Substitutions in a nanobody against an archaeal elongation factor-like protein

The target is a translation elongation factor-like protein from a Candidatus Diapherotrites archaeon, possibly one domain of it. The site consists mostly of strands and adjoining loops, with hydrophobic side chains beside charged ones. All structures and effects described here come from computation, not experiment.

Target sequence: MDTENVVVEVGEVYNIKGIGIVIGAKIINGVLKPSMKASINGKNAIVRIIEDRGLKLLQARTGENVAVNLYGIERQDIQKGSQIEFT

Starting binder, a 120-residue nanobody: QVQLQESGGGLVQAGGSLRLSCAASGSTLSSLTVGWYRQAPGKEREQVAGILRDGSTYYADSVKGRFTISRDNDTVYLQMNSLKPEDTAVYYCAAAPGLSGLIFGNPDYWGQGTQVTVSS

Backbone model:
């Protein structure tokens, strides 16, 4: 039985030169994977890389805290403390 | 096993500059993400800037355009220009294998801190 709602709580938001937007992410529900998408401020945010302590991850599960590189948005589109649903 | 040591702090007038250094003993910083944090009296510790292994950098909004982080093999520098009284704090160097350790406030290594005081 698989719930498709992946919910992430946004921590700090960084715009890293050479990489782009990276957020601290706490996985609230589901399993976050690269290539998943979210609609944020009318834009499609796409998960590029999920990282934990120097390692690129294939996924992040509920309860984990990971760094997430997002494509397709700008820093002003996403705020600390918000929740984002990915599909 | 890795010990971080900050240097370069001190007293400076508003508008002035300081350059902080962070060096490791017993190992190398070249494989680590290194960040600078600061903590003013009565405030929570906050990130100031960071530099990844590949040279990618990030800055807190409050210091963008005024501070520059750089690295030279085993030393990381924070050039602080156009200093304001609000920049007064103890500045800490911290290091972790990746970005997540720094952004979740759980770096593997901390320095002891260096005081920066900006007078008006």
């Amino acid at each position: 039985m698989d719930t498709e709602n992946v919910v992430v709580e946004v921590g700090e938001v960084y715009n890293i030169k050479g990489i782009g937007i990276v957020i601290g992410a706490k996985i609230i529900n589901g399993v976050l994977k690269p290539s998943m998408k979210a609609s944020i401020n009318g834009k499609n945010a796409i998960v590029r890389i999920i990282e934990d302590r120097g390692l690129k991850l294939l996924q992040a599960r509920t309860g984990e805290n990971v760094a997430v590189n997002l494509y397709g948005i700008e820093r002003q589109d996403i705020q600390k403390g918000s929740q984002i649903e990915f599909t | 096993q890795v010990q971080l040591q900050e240097s370069g702090g001190g007293l400076v007038q508003a508008g002035g500059s300081l350059r902080l250094s962070c060096a490791a003993s017993g190992s190398t910083l070249s494989s680590l993400t290194v960040g600078w944090y600061r903590q003013a009296p009565g405030k929570e510790r906050e990130q100031v800037a960071g530099i990844l292994r590949d040279g990618s950098t990030y800055y807190a909004d409050s210091v963008k355009g005024r501070f520059t982080i750089s690295r030279d093999n085993d030393t990381v520098y924070l050039q602080m220009n156009s200093l304001k009284p609000e920049d007064t704090a103890v500045y800490y160097c911290a290091a972790a294998p990746g970005l997540s350790g720094l952004i979740f406030g759980n770096p593997d290594y901390w320095g002891q801190g260096t005081q920066v005081t900006v007078s008006s």

Numbering is sequential along each chain, without an antibody scheme. At the start, the binder's CDR2 loop lies against target Y14, I16, K17 and I19, while CDR3 reaches target E51 to R53 and the strand carrying N65 and V66. Each trial makes one substitution in the parent, the best design so far.

The first trial changes S to K at position 100 in CDR3, which leaves the binder's predicted hold on the target looser. The serine hydrogen-bonds to target D52 and the backbone of target R53, and its own backbone bonds to target E51. With lysine, no reliable pose emerges. A positive charge might seem suited to these acidic neighbours, but the long side chain probably does not fit.

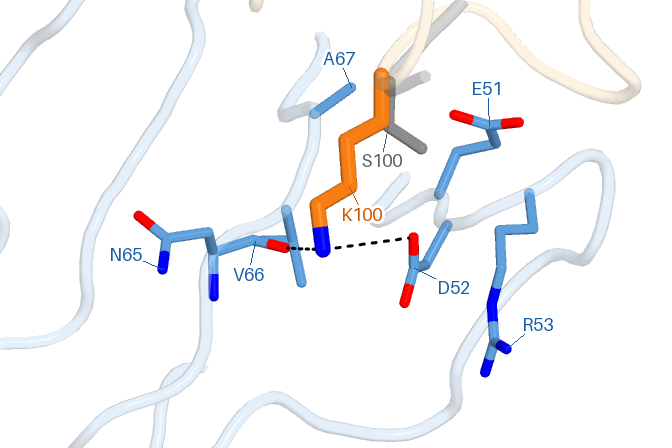
S to K at binder position 100 beside target E51, D52 and R53, with the old side chain gray, the new one orange and target residues blue. These views use one predicted model apiece and draw its polar contacts as dashes; the description keeps to bonds found in a majority of the models.

Changing D to S at position 54 in CDR2 is a probable improvement. Neither residue touches the target steadily, and binder L99 loses its packing on target V22, so the contacts do not explain the gain. This variant becomes the parent.

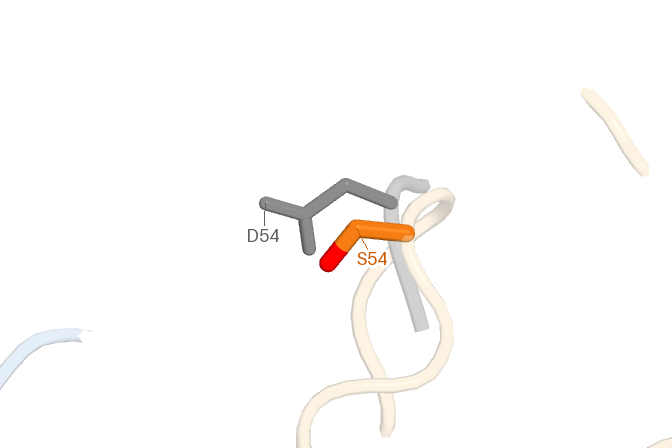
D to S at binder position 54, with no target residue near enough to draw.

The variant with L to A at position 99 in CDR3 shows a large loss in predicted affinity. Leucine packs against target I16 and bonds through its backbone to target E51, whereas the alanine variant has no dependable placement. A methyl group may be too little to support this stretch of the loop.

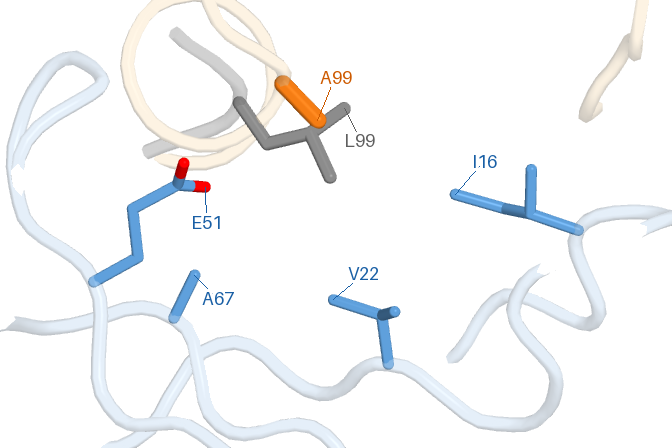
L to A at binder position 99, with target I16, V22, E51 and A67.

Substituting L to V at the same position tightens the modelled hold. Valine keeps the backbone bond to target E51 but gives up the packing on I16, and binder S100 loses its bond to target D52. The I16 contact is therefore dispensable here, and the comparison with alanine suggests that some branched bulk helps shape the loop. V99 is carried forward.

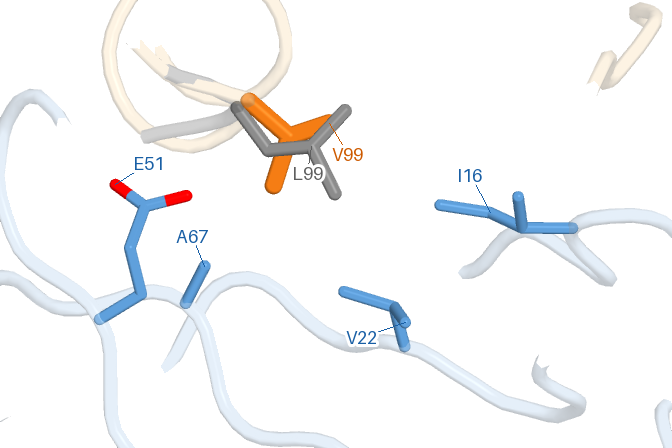
L to V at binder position 99, with target I16, V22, E51 and A67.

The next trial, F to N at position 104 in CDR3, brings a probable improvement. Phenylalanine rests on target G24, A25, N65 and V66. Asparagine trades that packing for a hydrogen bond to the backbone of V66. A strand with an accessible backbone group may be better served by a small amide than by a ring. N104 joins the parent.

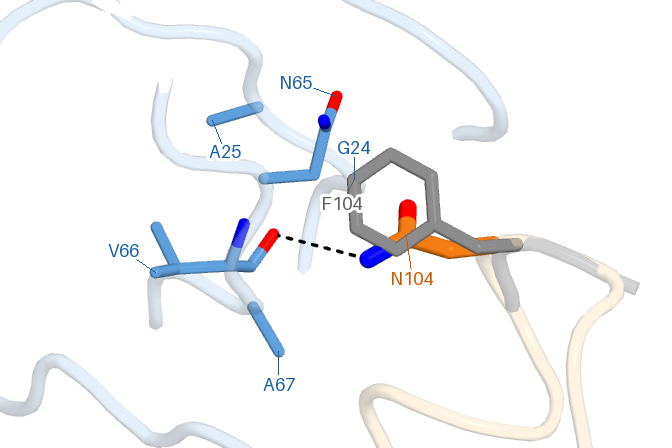
F to N at binder position 104, with target G24, A25, N65 and V66.

With P to A at position 97 in CDR3, predicted affinity is essentially unchanged. Both residues only graze target R53 and G54, so the proline ring seems to contribute little. The parent keeps proline.

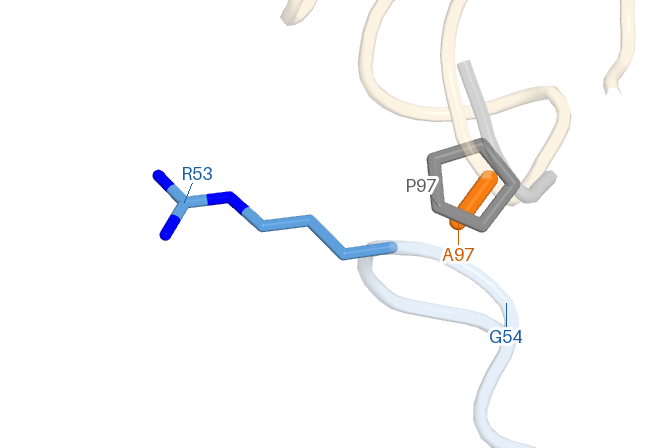
P to A at binder position 97, with target R53 and G54.

Changing Y to I at position 58 in CDR2 leaves the computed hold much looser. Isoleucine still packs on target Y14 and I16, as tyrosine does, and binder Q47 gains a hydrogen bond to Y14. However, binder T57 loses its backbone bond to target K17, and binder I103 loses contact with target I23. The flat ring may seat both loops in a way that a branched aliphatic group cannot.

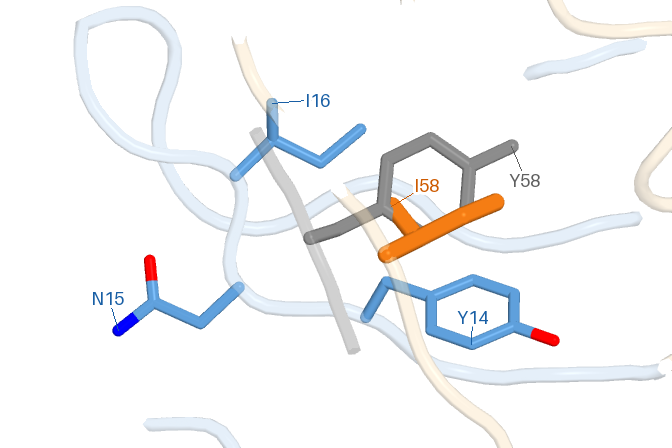
Y to I at binder position 58, with target Y14, N15 and I16.

Next door, Y to D at position 59 probably makes no difference. Tyrosine and aspartate alike merely brush target Y14, leaving the new negative charge without an evident partner. The parent is retained.

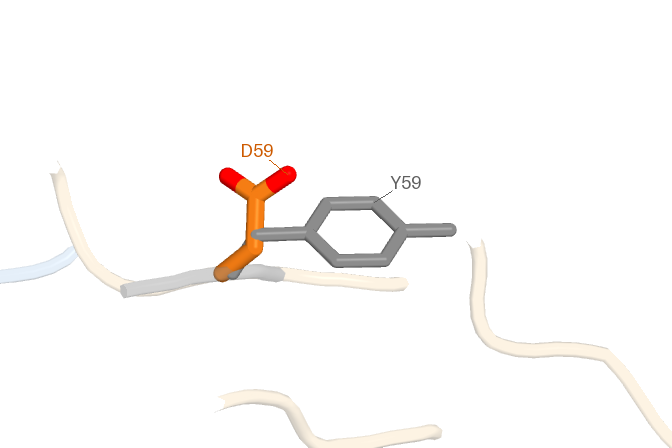
Y to D at binder position 59, with no target residue in drawing range.

The variant with Y to K at position 59 also shows no real change in predicted affinity. Lysine is just as marginal to target Y14, although binder Q47 now packs on that ring. Tolerance of either charge suggests a position outside the working interface, and tyrosine stays.

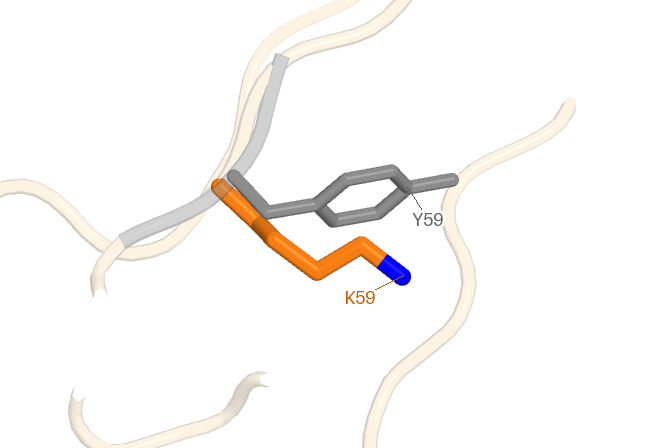
Y to K at binder position 59, with no target residue close enough to show.

Substituting D to T at position 108 in CDR3 greatly loosens the predicted hold. Aspartate forms a salt bridge with target R53, which neutral threonine cannot reproduce, and the variant finds no convincing pose. The charge pair likely anchors this end of the loop.

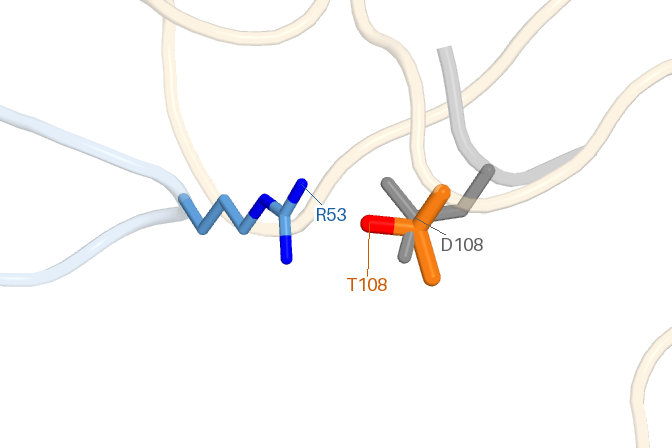
D to T at binder position 108, with target R53.

Changing R to S at the binder's own position 53, in CDR2, is a probable improvement. Neither side chain makes a lasting contact with the target, but binder P97 gains a backbone-to-backbone hydrogen bond with target G54. Removing a long, charged side chain may let CDR3 settle differently, an indirect effect. S53 is carried forward.

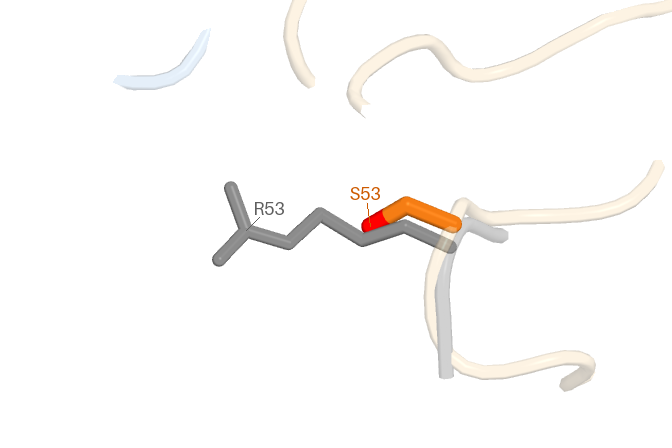
R to S at binder position 53, with no target residue near enough to draw.

The variant with P to D at position 107 in CDR3 suffers a large loss in computed affinity. Proline hardly touches target R53, and although aspartate could in principle pair with that arginine, no reliable pose results. Proline's rigidity may position its binder neighbours, N106 and D108, which both engage R53.

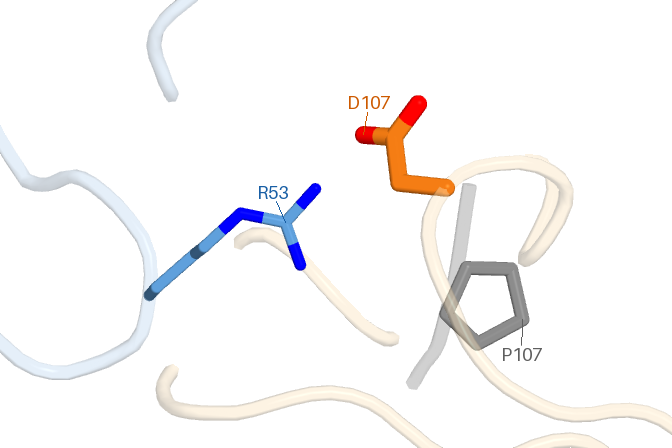
P to D at binder position 107, with target R53.

Changing S to A at position 56 in CDR2 leaves the modelled hold about as it was. The serine's hydrogen bond to the backbone of target K17 disappears, and alanine only skims target I16, K17 and I19. That bond appears to be worth little, perhaps because binder T57 also holds K17. The parent stands.

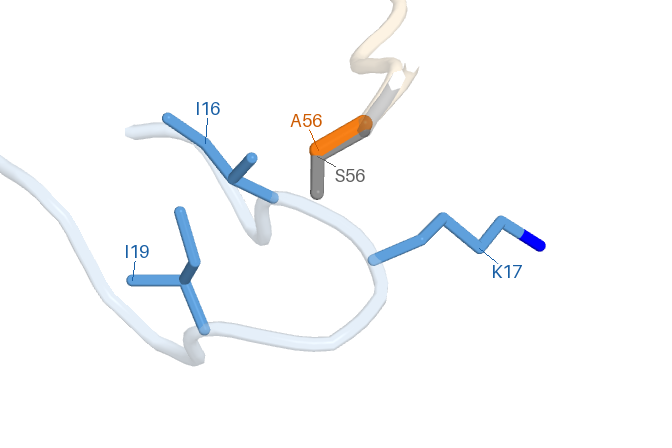
S to A at binder position 56, with target I16, K17 and I19.

The alternative, S to N at position 56, is probably neutral too. Asparagine preserves the bond to target K17 and adds packing on target I19. Elsewhere, binder Q47 bonds to target Y14 while binder S100 loses packing on target D52. The exchanges bring no net benefit, and serine remains.

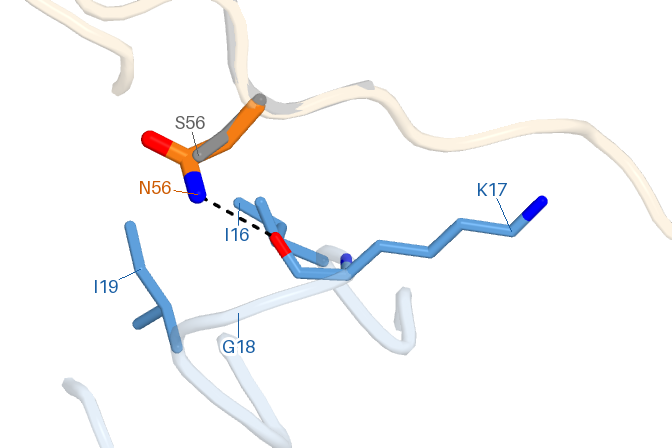
S to N at binder position 56, with target I16, K17, G18 and I19.

For the variant with N to P at position 104, predicted affinity falls sharply. Asparagine's bond to the backbone of target V66 gives way to a complex with no dependable pose. Since phenylalanine is accommodated here without that bond, proline's constraint on the loop backbone is a likely additional cause.

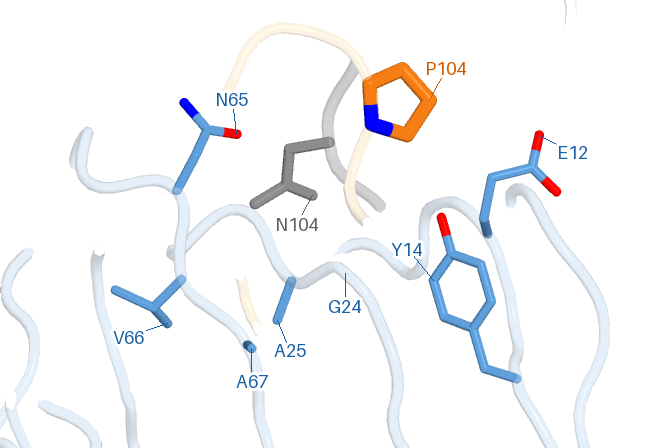
N to P at binder position 104, with target residues including N65, V66 and A67.

Substituting G to W at position 98 in CDR3 makes the expected hold far looser. Glycine lies lightly against target E51, R53 and G54, and the tryptophan variant cannot be placed with confidence. There is probably no room for an indole, or the loop needs glycine's backbone freedom.

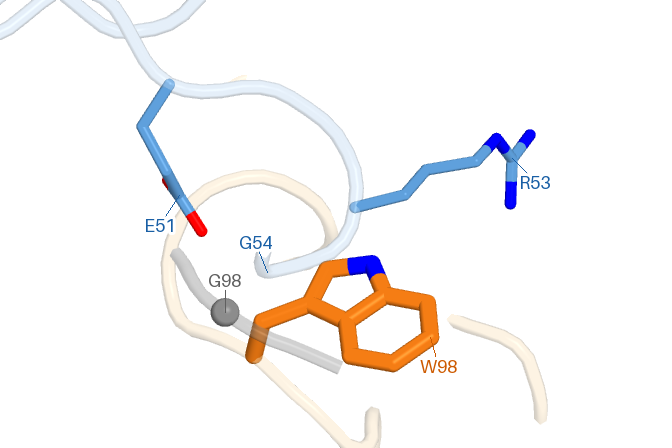
G to W at binder position 98, with target E51, R53 and G54.

Changing S to H at position 100 is a probable impairment, and a large one. In the present parent, serine hydrogen-bonds to target E51, D52 and the R53 backbone, and packs on E51, D52, V66 and A67. Histidine keeps the backbone bond to E51 and the bond to D52, and reaches target N65, but loses the other bonds to E51 and R53. The backbone bonds from binder P97 to target G54 and binder N106 to target R53 also vanish, suggesting that the ring displaces the loop.

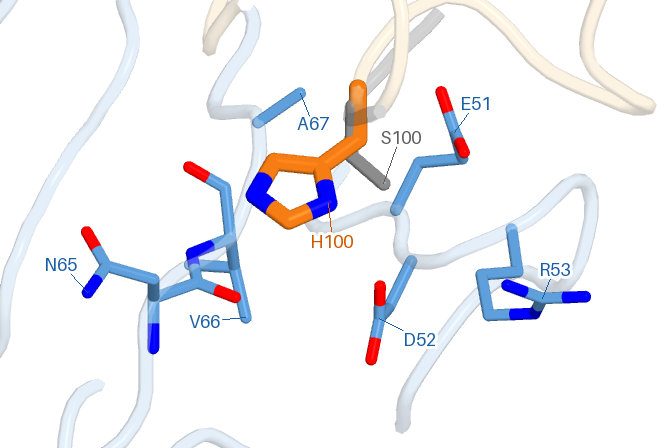
S to H at binder position 100, with target residues including E51, D52, R53 and N65.

The variant with S to G at position 100 shows a large loss in predicted affinity. Of serine's contacts, only the backbone bond to target E51 survives. Binder I103 gains packing on target V22, but binder P97 loses its bond to target G54. Together with lysine and histidine, this suggests that the site needs both serine's small size and its hydroxyl.

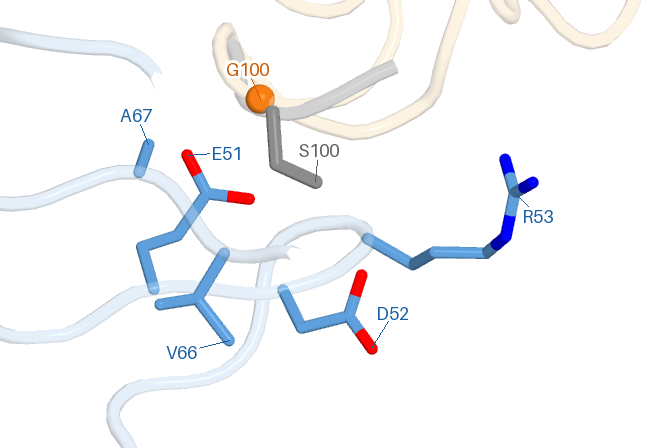
S to G at binder position 100, with target E51, D52, R53, V66 and A67.

The best design overall carries R to S at position 53, D to S at position 54, L to V at position 99 and F to N at position 104. It is predicted to bind far better than the starting nanobody, with a confidently modelled interface.

Final sequence: QVQLQESGGGLVQAGGSLRLSCAASGSTLSSLTVGWYRQAPGKEREQVAGILSSGSTYYADSVKGRFTISRDNDTVYLQMNSLKPEDTAVYYCAAAPGVSGLINGNPDYWGQGTQVTVSS

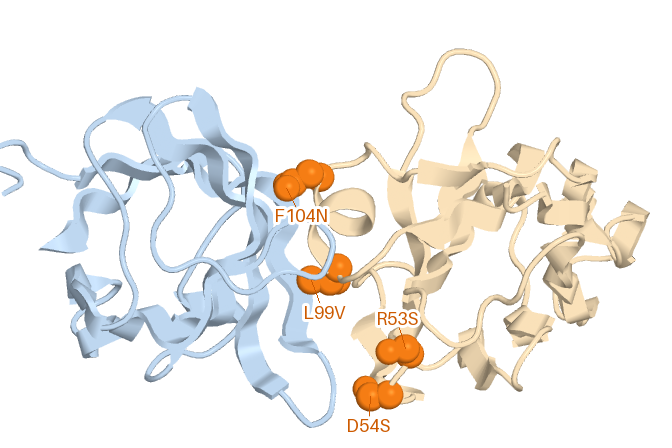
The whole final complex, with the target pale blue, the binder pale orange and side chains that differ from the start as orange spheres.

Against this target, the predictions favor a compact CDR3 hydrogen-bonded along target E51 to G54. They favor glycine at binder position 98, a branched residue at 99, preferably valine, serine at 100, proline at 107 and an acid at 108 to pair with target R53. Asparagine at 104 suits the backbone of target V66. On the hydrophobic side, binder Y58 covers target Y14 and I16, with its ring preferred to isoleucine. Binder L52 and I103 add packing, T57 bonds to target K17 and framework D61 pairs with target R75, though these four positions are untested. Serines are favored at binder positions 53 and 54, while 56, 59 and 97 tolerate the changes tried. The changes to avoid are bulk at 98 or 100, too little side chain at 99 or 100, proline at 104, aspartate at 107 and loss of the charge at 108.